# A minibinder against a Nocardioides DUF732 domain

The surface covered by the binder was largely helical, with loops along its margins. It combined hydrophobic side chains with acidic and polar groups and exposed backbone. It belonged to the target, a DUF732 domain-containing protein from Nocardioides, which the 64-residue minibinder met mainly through its third helix. All structures and binding outcomes described here were computed, and none was measured.

Target sequence: MVRSYVAALALLALVTGCSGDEEEPAPAAPTTSASAADPSAIRSGLVALWVGDDDSPEDVETGTCFADALVDATTPDELVEVGILDASYEVVPELTDLTPEGAGLWVDAQFGCSDLVSESGRAQVAATKGKVDRESYETCLRAVVSEEQLREVAESSLLGDLSGDAVVAFSAAQLDCVQQALPRD

Starting binder sequence: MREAIIKFLEELKEKYKDELPDEALEYIDKLIEGLESGRLKISPRYYPNLAAQIAAIALLRRNQ

The predicted pose of the binder on its target:
């Protein structure tokens, strides 16, 4: 016996109309346009998003490169559409609604200005309090991960897919390379 | 994105709670607390490294 839930009876007879009682003027529609965007403020916001809590001179320098590359490759309207700017043309404080196209734009700019393997090595040295030999780790990782895989993992991570196949495979490769780069017994 | 990272960290902690040393569990807790409070901002470029950093901490403790 199949149980069918047919709950499609929303045809209320006319109810007393409370609607139309108060039609206050609509708020002024924002007339925001690309000409209202401030490129300097956008670049500054992108640098801030890039560095996060790490404001070292090196990270500010790569962040400036990233911000210039992203702004030069896009228009403000495109950045709003993909979720990097909000409706006021301000850089979002965190990426919450980034689209797949936005992730691609971000990674294109990122890979032109920084090296994901090198940044991975820096992160592993920090996490292991200097026990990982950075050069050995990076050499290992470059040997086992292609540029295509690096792009895929970066884009997947930006879209919040931190448990998907690309990130899992990359994490496994990183861990193998950490083991090779740790001091031996 | 912050919510997705917190969910990932909570799932990682639950999945490996009996295998991770206290130092790794404590690091995960500090990340979650910092993200929930808004005090911690993780650069999006470091998202691919999160799981491996936690695992590397665990590897150091197991070798001792």
């Amino acid at each position: 016996m199949v149980r069918s839930y047919v709950a499609a009876l929303a045809l209320l007879a006319l109810v007393t109309g409370c609607s139309g009682d108060e039609e206050e003027p609509a708020p002024a529609a924002p007339t925001t346009s690309a000409s209202a965007a401030d490129p300097s403020a956008i670049r500054s916001g992108l640098v801030a998003l890039w560095v996060g809590d790490d404001d070292s001179p090196e990270d500010v320098e790569t962040g400036t490169c990233f911000a210039d590359a992203l702004v030069d490759a896009t228009t403000p309207d495109e950045l709003v559409e993909v979720g990097i700017l909000d409706a006021s043309y301000e850089v979002v404080p965190e990426l919450t609604d980034l689209t797949p196209e936005g992730a691609g734009l971000w990674v294109d700019a990122q890979f032109g200005c920084s090296d994901l393997v090198s940044e991975s090595g820096r992160a592993q040295v920090a996490a292991t309090k200097g026990k990982v030999d950075r050069e050995s780790y990076e050499t290992c990782l470059r040997a086992v991960v292609s540029e295509e895989q690096l792009r895929e993992v970066a884009e997947s991570s930006l879209l919040g897919d931190l448990s998907g196949d690309a990130v899992v495979a990359f994490s496994a490769a990183q861990l193998d390379c950490v083991q090779q780069a740790l001091p031996r017994d | 994105m912050r919510e997705a990272i917190i969910k990932f960290l909570e799932e990682l902690k639950e999945k490996y709670k009996d295998e991770l040393p206290d130092e790794a569990l404590e690091y995960i807790d500090k990340l979650i607390e910092g993200l929930e409070s808004g005090r911690l901002k993780i650069s999006p470029r470091y998202y691919p490294n999160l799981a491996a950093q936690i695992a590397a901490i665990a590897l150091l403790r197991r070798n001792q």

Each round changed the binder and compared it with the baseline, the best design up to that point.

## The third helix and its approach loop

In round 1, the Gln53Lys variant was predicted to perform on par with the baseline. Gln53, on the third helix, had hydrogen-bonded to the backbone of target Ala123 and rested against Ala127. Lysine lost the bond but lay against both alanines, suggesting that a long aliphatic stem could serve about as well. The baseline kept glutamine.

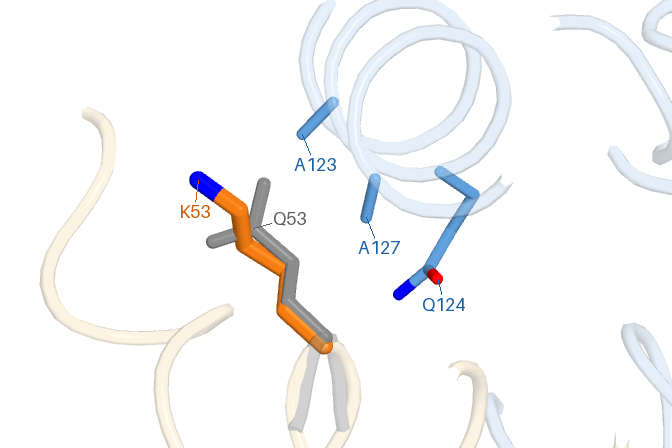
Gln53Lys beside target Ala123, Gln124 and Ala127, with the old side chain in gray, the new one in orange and target residues in blue. Only one of the repeated predictions is pictured each time, with dashes for its possible hydrogen bonds; the discussion ignores those that don't recur across predictions.

Round 2, Ala4Val + Ser43Leu + Tyr46Val, was a likely setback for predicted binding. Val4, on the first helix, reached target Gly160. In the loop, Leu43 traded serine's hydrogen bond to the backbone of target Trp50 for contact with Val51 and Gly52, while Val46 lost tyrosine's marginal contacts. The whole pose shifted, and no single change could be blamed.

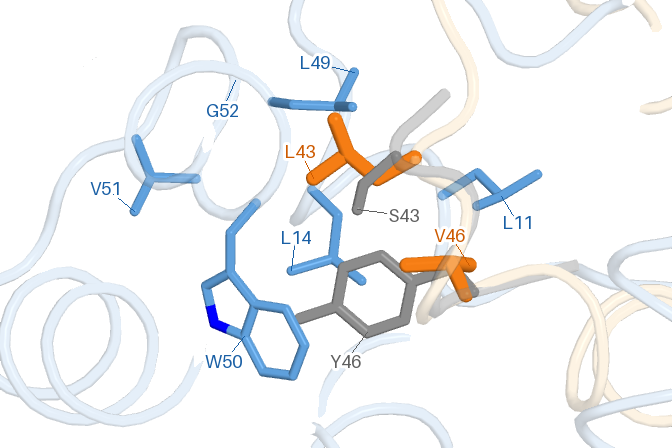
Ser43Leu and Tyr46Val near target Trp50, Val51 and Gly52, with the old binder laid onto the new pose.

In round 3, Phe8Leu + Ala52Leu + Leu60Lys was flagged for a possible loss of predicted affinity. Leu8 and Leu52 kept their predecessors' target partners, Leu162 and Gln174. Lys60, however, abandoned leucine's contacts with target Thr128, Lys131 and Leu182, and the binder's Gln53 and Ala56 also lost their hold. Either a charge at this hydrophobic contact or crowding at position 52 could have been responsible.

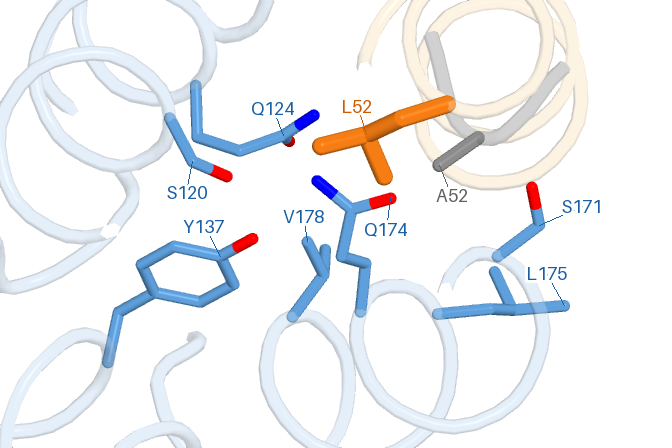
Ala52Leu among target Gln124, Ser171, Gln174 and Leu175.

The Leu40Val + Pro48Phe + Ala56Ser variant of round 4 performed about as well as the baseline in the prediction, and was not retained. Position 40 still only grazed target Asp53. Phe48 kept proline's contact with target Phe170 and added Leu116 and Ser120, while Ser56 exchanged contact with Val178 for a hydrogen bond to Gln124. Lost contacts at the binder's Met1 and Ile5 may have offset any gains.

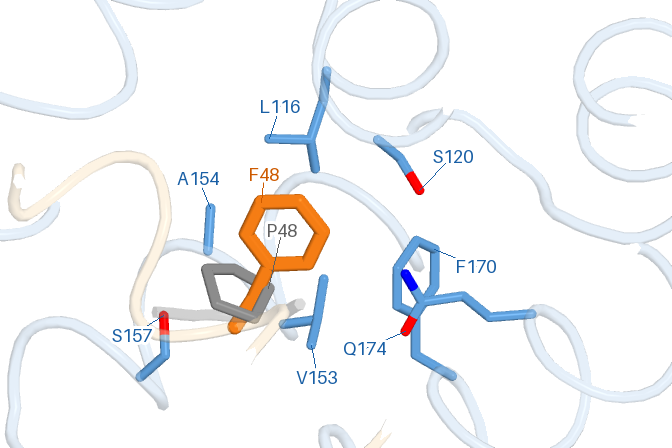
Pro48Phe beside target Leu116, Ser120, Ser157 and Phe170.

## The acidic patch and neighbouring loops

According to the prediction in round 5, the Arg45Tyr + Tyr47Trp + Ala55Ser variant bound worse than the baseline. Arg45, near the start of the third helix, had formed salt bridges with target Asp59 and Glu119 and a hydrogen bond to the Trp50 backbone. Tyrosine hydrogen-bonded to Glu119 but could not replace the charge, a plausible cause of the decline. Trp47 added contact with target Leu162, and Ser55 stayed against Leu175.

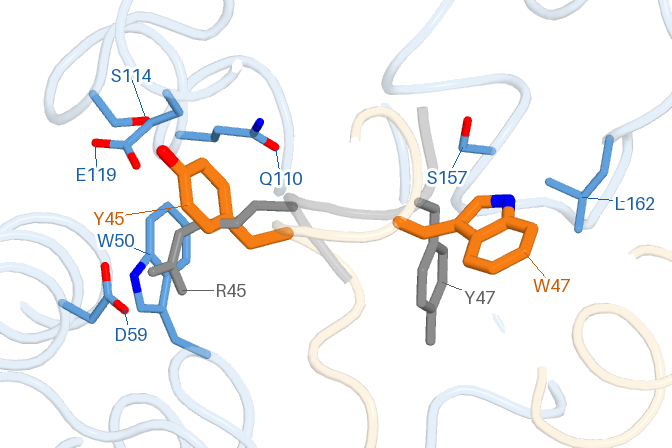
Arg45Tyr and Tyr47Trp with target Trp50, Asp59, Glu119, Ser157 and Leu162.

In round 6, the Arg2Tyr + Ser43Val + Arg45Phe variant was predicted to perform far worse than the baseline. The model could not place it reliably, so its contacts were unknown. The changes removed the side chains that had paired with target Glu94, Asp59 and Glu119, along with the serine hydroxyl. Losing so many polar anchors together may have left the binder without a preferred position.

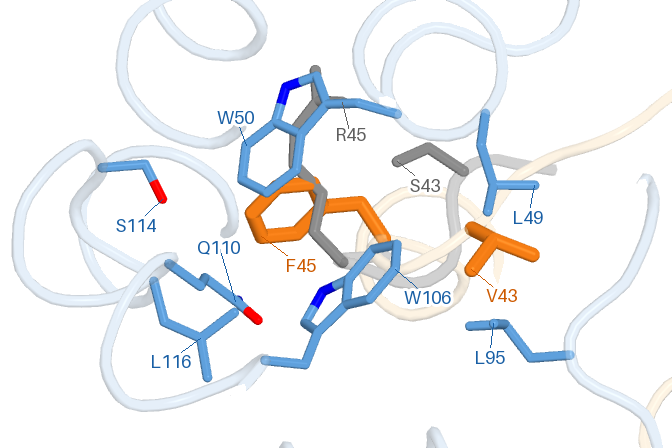
Arg45Phe and Ser43Val with target Leu49, Trp50, Leu95 and Trp106.

Round 7, Lys41Arg, was likely a wash for predicted binding and was set aside. Arginine preserved this loop residue's contact with target Gly52 and its backbone hydrogen bonds to Asp53, and added a salt bridge to Asp53. Exposed ion pairs often contribute little, which might explain the lack of benefit.

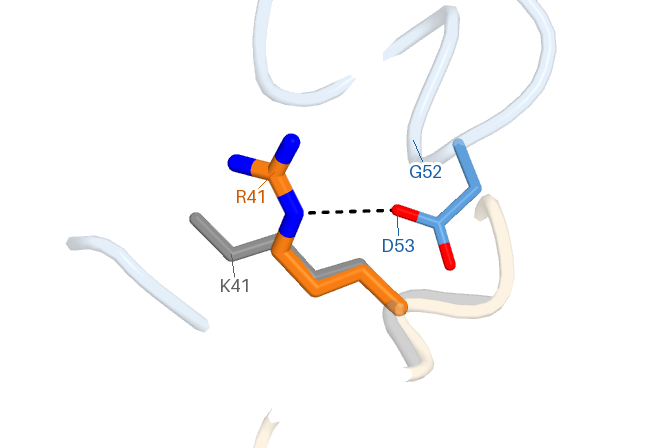
Lys41Arg beside target Gly52 and Asp53.

Round 8, Arg2Gln + Lys41Asp + Ala56Arg, raised a flag for a large predicted loss of affinity. Gln2 still touched target Glu94 but formed no salt bridge. Asp41 put a negative charge beside target Asp53 and lost a backbone hydrogen bond, while Arg56 lay against Ala127 in place of Val178. The binder's Asn49 and Gln53 also lost hydrogen bonds, leaving several possible causes.

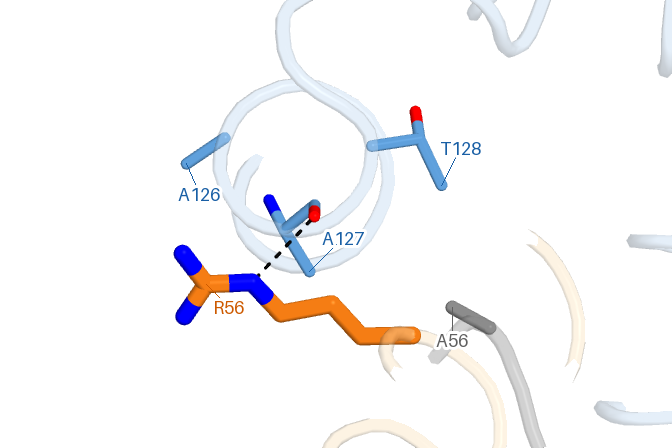
Ala56Arg near target Ala126, Ala127 and Thr128, with the old binder laid onto the new pose.

## Side-chain size along the interface

In round 9, the modelled Gln53Ala variant performed worse than the baseline. Alanine lost the hydrogen bond to target Ala123 and scarcely reached Gln124 and Ala127. Since lysine had given up the same bond without penalty, the length of the side chain appeared to matter more.

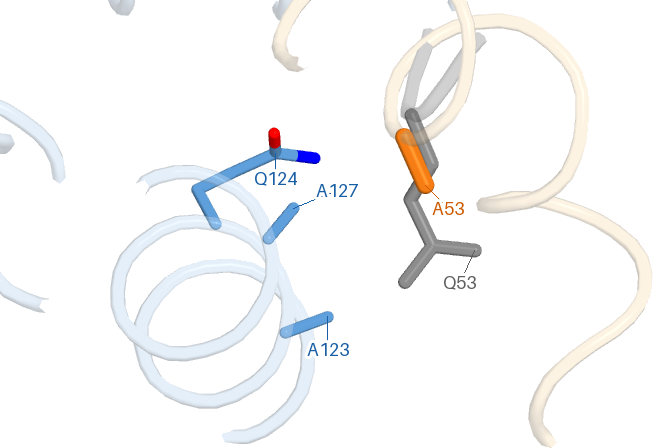
Gln53Ala facing target Ala123, Gln124 and Ala127.

According to the prediction in round 10, the Phe8Trp + Ser43Pro + Leu60Val variant bound better, and it became the baseline. Trp8 stayed on target Leu162, and Val60 retained leucine's contacts with Thr128, Lys131 and Leu182. Pro43 exchanged serine's hydrogen bond for contact with target Val51. Proline may have stiffened the entry to the third helix, but the contacts did not clearly explain the gain or assign it to one change.

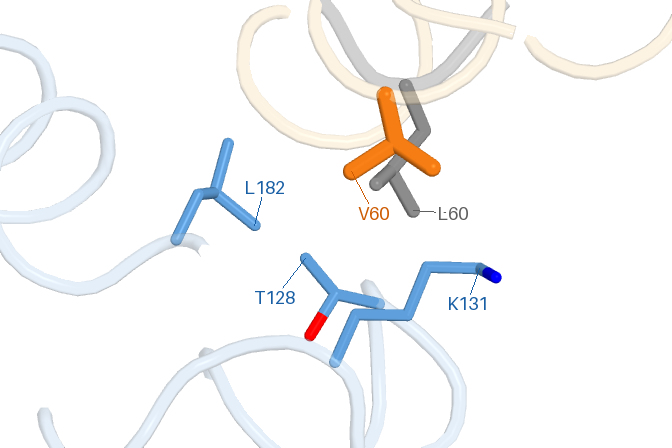
Leu60Val against target Thr128, Lys131 and Leu182.

In round 11, the Met1Thr + Leu40His + Arg45Val variant was predicted to fall far below the new baseline. Thr1 gained hydrogen bonds to the target backbone at Leu95 and Leu158 but lost methionine's contacts with Leu159 and Gly160. His40 hydrogen-bonded to target Asp53. Val45 merely touched Glu119, forfeiting both salt bridges and the hold on Trp50. The added bonds did not compensate, which again pointed to Arg45 without isolating it.

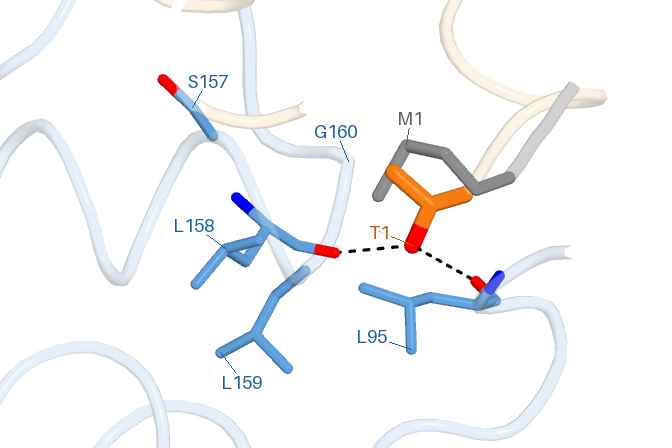
Met1Thr near target Leu95, Leu158, Leu159 and Gly160.

Round 12, Ala56Tyr, was likely a major setback for predicted binding. Tyrosine kept alanine's contact with target Val178 and added Thr128, but the binder's Ala55 left Leu175, and the distant Lys41 lost contact with Gly52 and a backbone bond to Asp53. The ring seemed too large for the closely packed helices, disturbing the fit well beyond its own site.

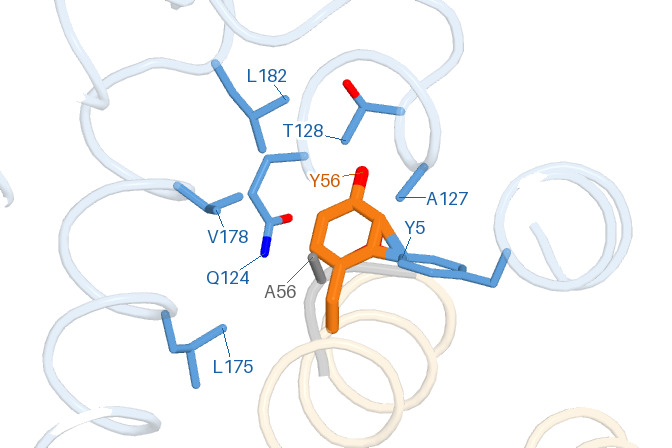
Ala56Tyr among target Thr128, Leu175, Val178 and Leu182.

## The helix face between Ser120 and Leu175 of the target

In round 13, Lys41Arg + Asn49Leu + Gln53Lys was flagged for a possible gain in predicted affinity and became the baseline. The binder's Asn49 had hydrogen-bonded to target Ser120 and Gln174, whereas leucine nestled against Glu119, Ser120 and Phe170. Arg41 kept the backbone bonds to target Asp53, and Lys53 touched Ala127 without glutamine's hydrogen bond. Those two changes had each been neutral on the starting design, so hydrophobic packing at position 49 was the likeliest explanation, although it was never tested alone.

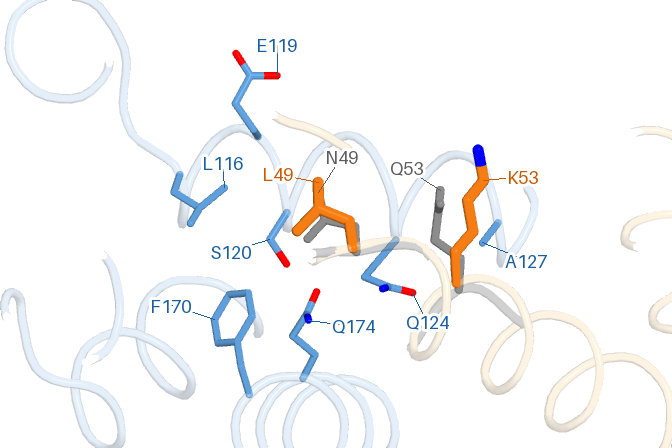
Asn49Leu and Gln53Lys with target Glu119, Ser120, Ala127, Phe170 and Gln174.

The Pro48Leu + Ala51Lys + Ala58Tyr variant of round 14 performed far worse than the baseline in the prediction. Leu48 added target Leu116 and Ala154 to proline's partners but lost a backbone hydrogen bond to Gln174, and the binder's Leu49 slipped off Glu119 and Phe170. Lys51 only brushed target Ser171, and Tyr58 made no lasting contact. Bulk at position 48 was an incomplete explanation, since phenylalanine had been tolerated there in an earlier combination.

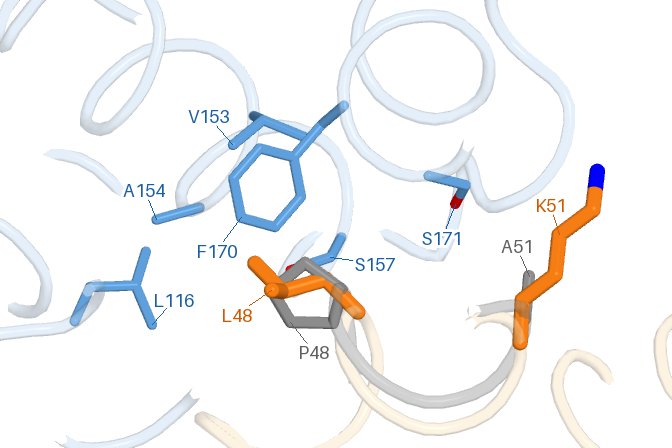
Pro48Leu and Ala51Lys near target Leu116, Val153, Phe170 and Ser171.

According to the prediction in round 15, the Ala55Gly variant bound better than the baseline, and it was carried forward. Alanine had pressed against target Leu175, which glycine hardly touched, and no contact was gained elsewhere. Removing the methyl group may have eased a tight fit, but the contacts did not account for the improvement.

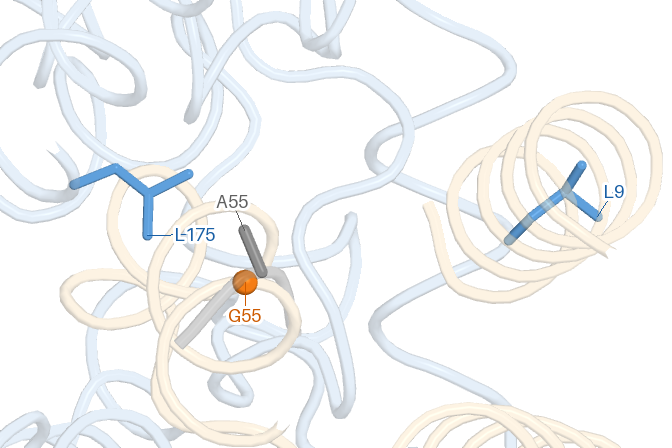
Ala55Gly near target Leu9 and Leu175.

In round 16, the Ala52Ile variant was predicted to perform far worse than the baseline. Isoleucine extended alanine's contact with target Gln174 to Gln124 and Leu175. Meanwhile, the binder's Arg41 lost contact with Gly52 and a backbone bond to Asp53, and Arg45 no longer packed against Glu119. Together with the earlier leucine variant, this suggested that position 52 had little spare room.

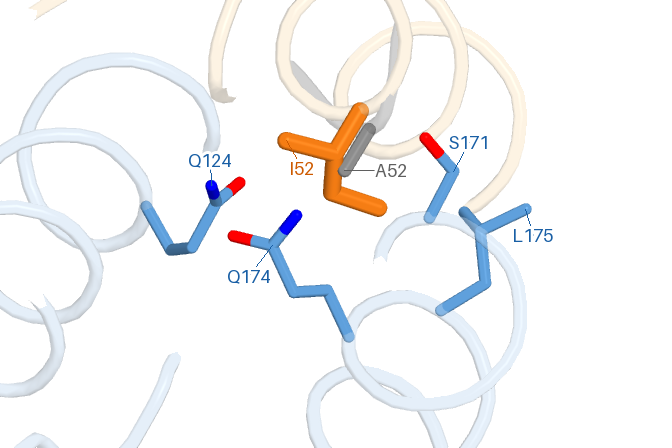
Ala52Ile among target Gln124, Ser171, Gln174 and Leu175.

Round 17, Arg41Leu + Leu49Ala + Gly55Ala, was likely a severe setback for predicted binding. Leu41 preserved the backbone bonds to target Asp53, but Ala49 gave up leucine's packing against Glu119, Ser120 and Phe170. Ala55 regained contact with target Leu175, undoing the change favoured in round 15. Positions 49 and 55 were therefore the likelier sources of the loss.

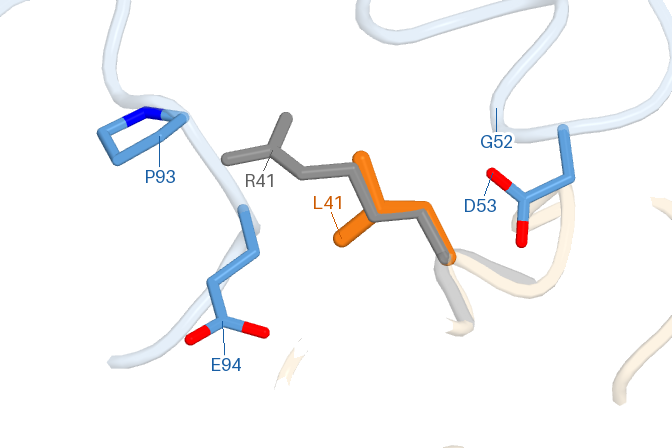
Arg41Leu near target Gly52, Asp53, Pro93 and Glu94.

## What the target favoured in a binder

The best design came from round 15 and carried Phe8Trp + Lys41Arg + Ser43Pro + Asn49Leu + Gln53Lys + Ala55Gly + Leu60Val. It was predicted to bind far better than the starting design, with a confidently modelled interface.

Final binder sequence: MREAIIKWLEELKEKYKDELPDEALEYIDKLIEGLESGRLRIPPRYYPLLAAKIGAIALVRRNQ

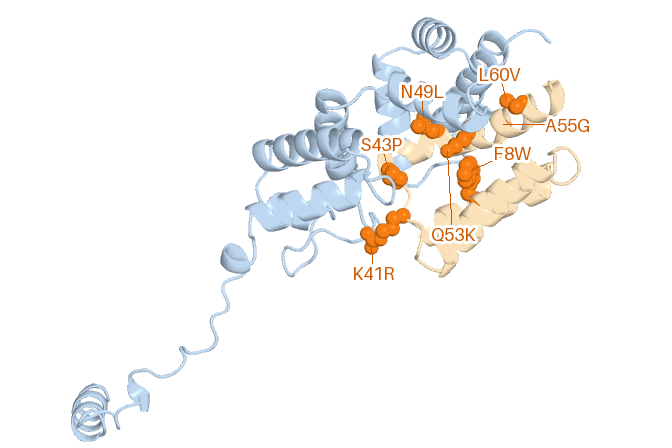
The final complex, with the target in pale blue, the binder in pale orange and side chains that differ from the start as orange spheres.

The predictions favoured a binder anchored by charge at the acidic patch. Arg45 paired with target Asp59 and Glu119, and Arg2 with Glu94. Every variant lacking either arginine fared worse, although always alongside other changes. Position 41 gripped target Asp53 mainly through its backbone and accepted lysine or arginine, whereas aspartate brought like charges together.

Along the third helix, the predictions favoured leucine at position 49 against target Phe170, a long side chain at 53 over Ala127, and a hydrophobic residue such as valine at 60. Pro43 on target Val51 and Trp8 on Leu162 belonged to an improved combination, without individual proof of benefit. The clearest preference was for small residues facing target Gln174, Leu175 and Val178: alanine at 52 and 56, and glycine at 55. Bulky side chains at 52 and 56 were best avoided, since they could add local contacts while weakening predicted binding overall.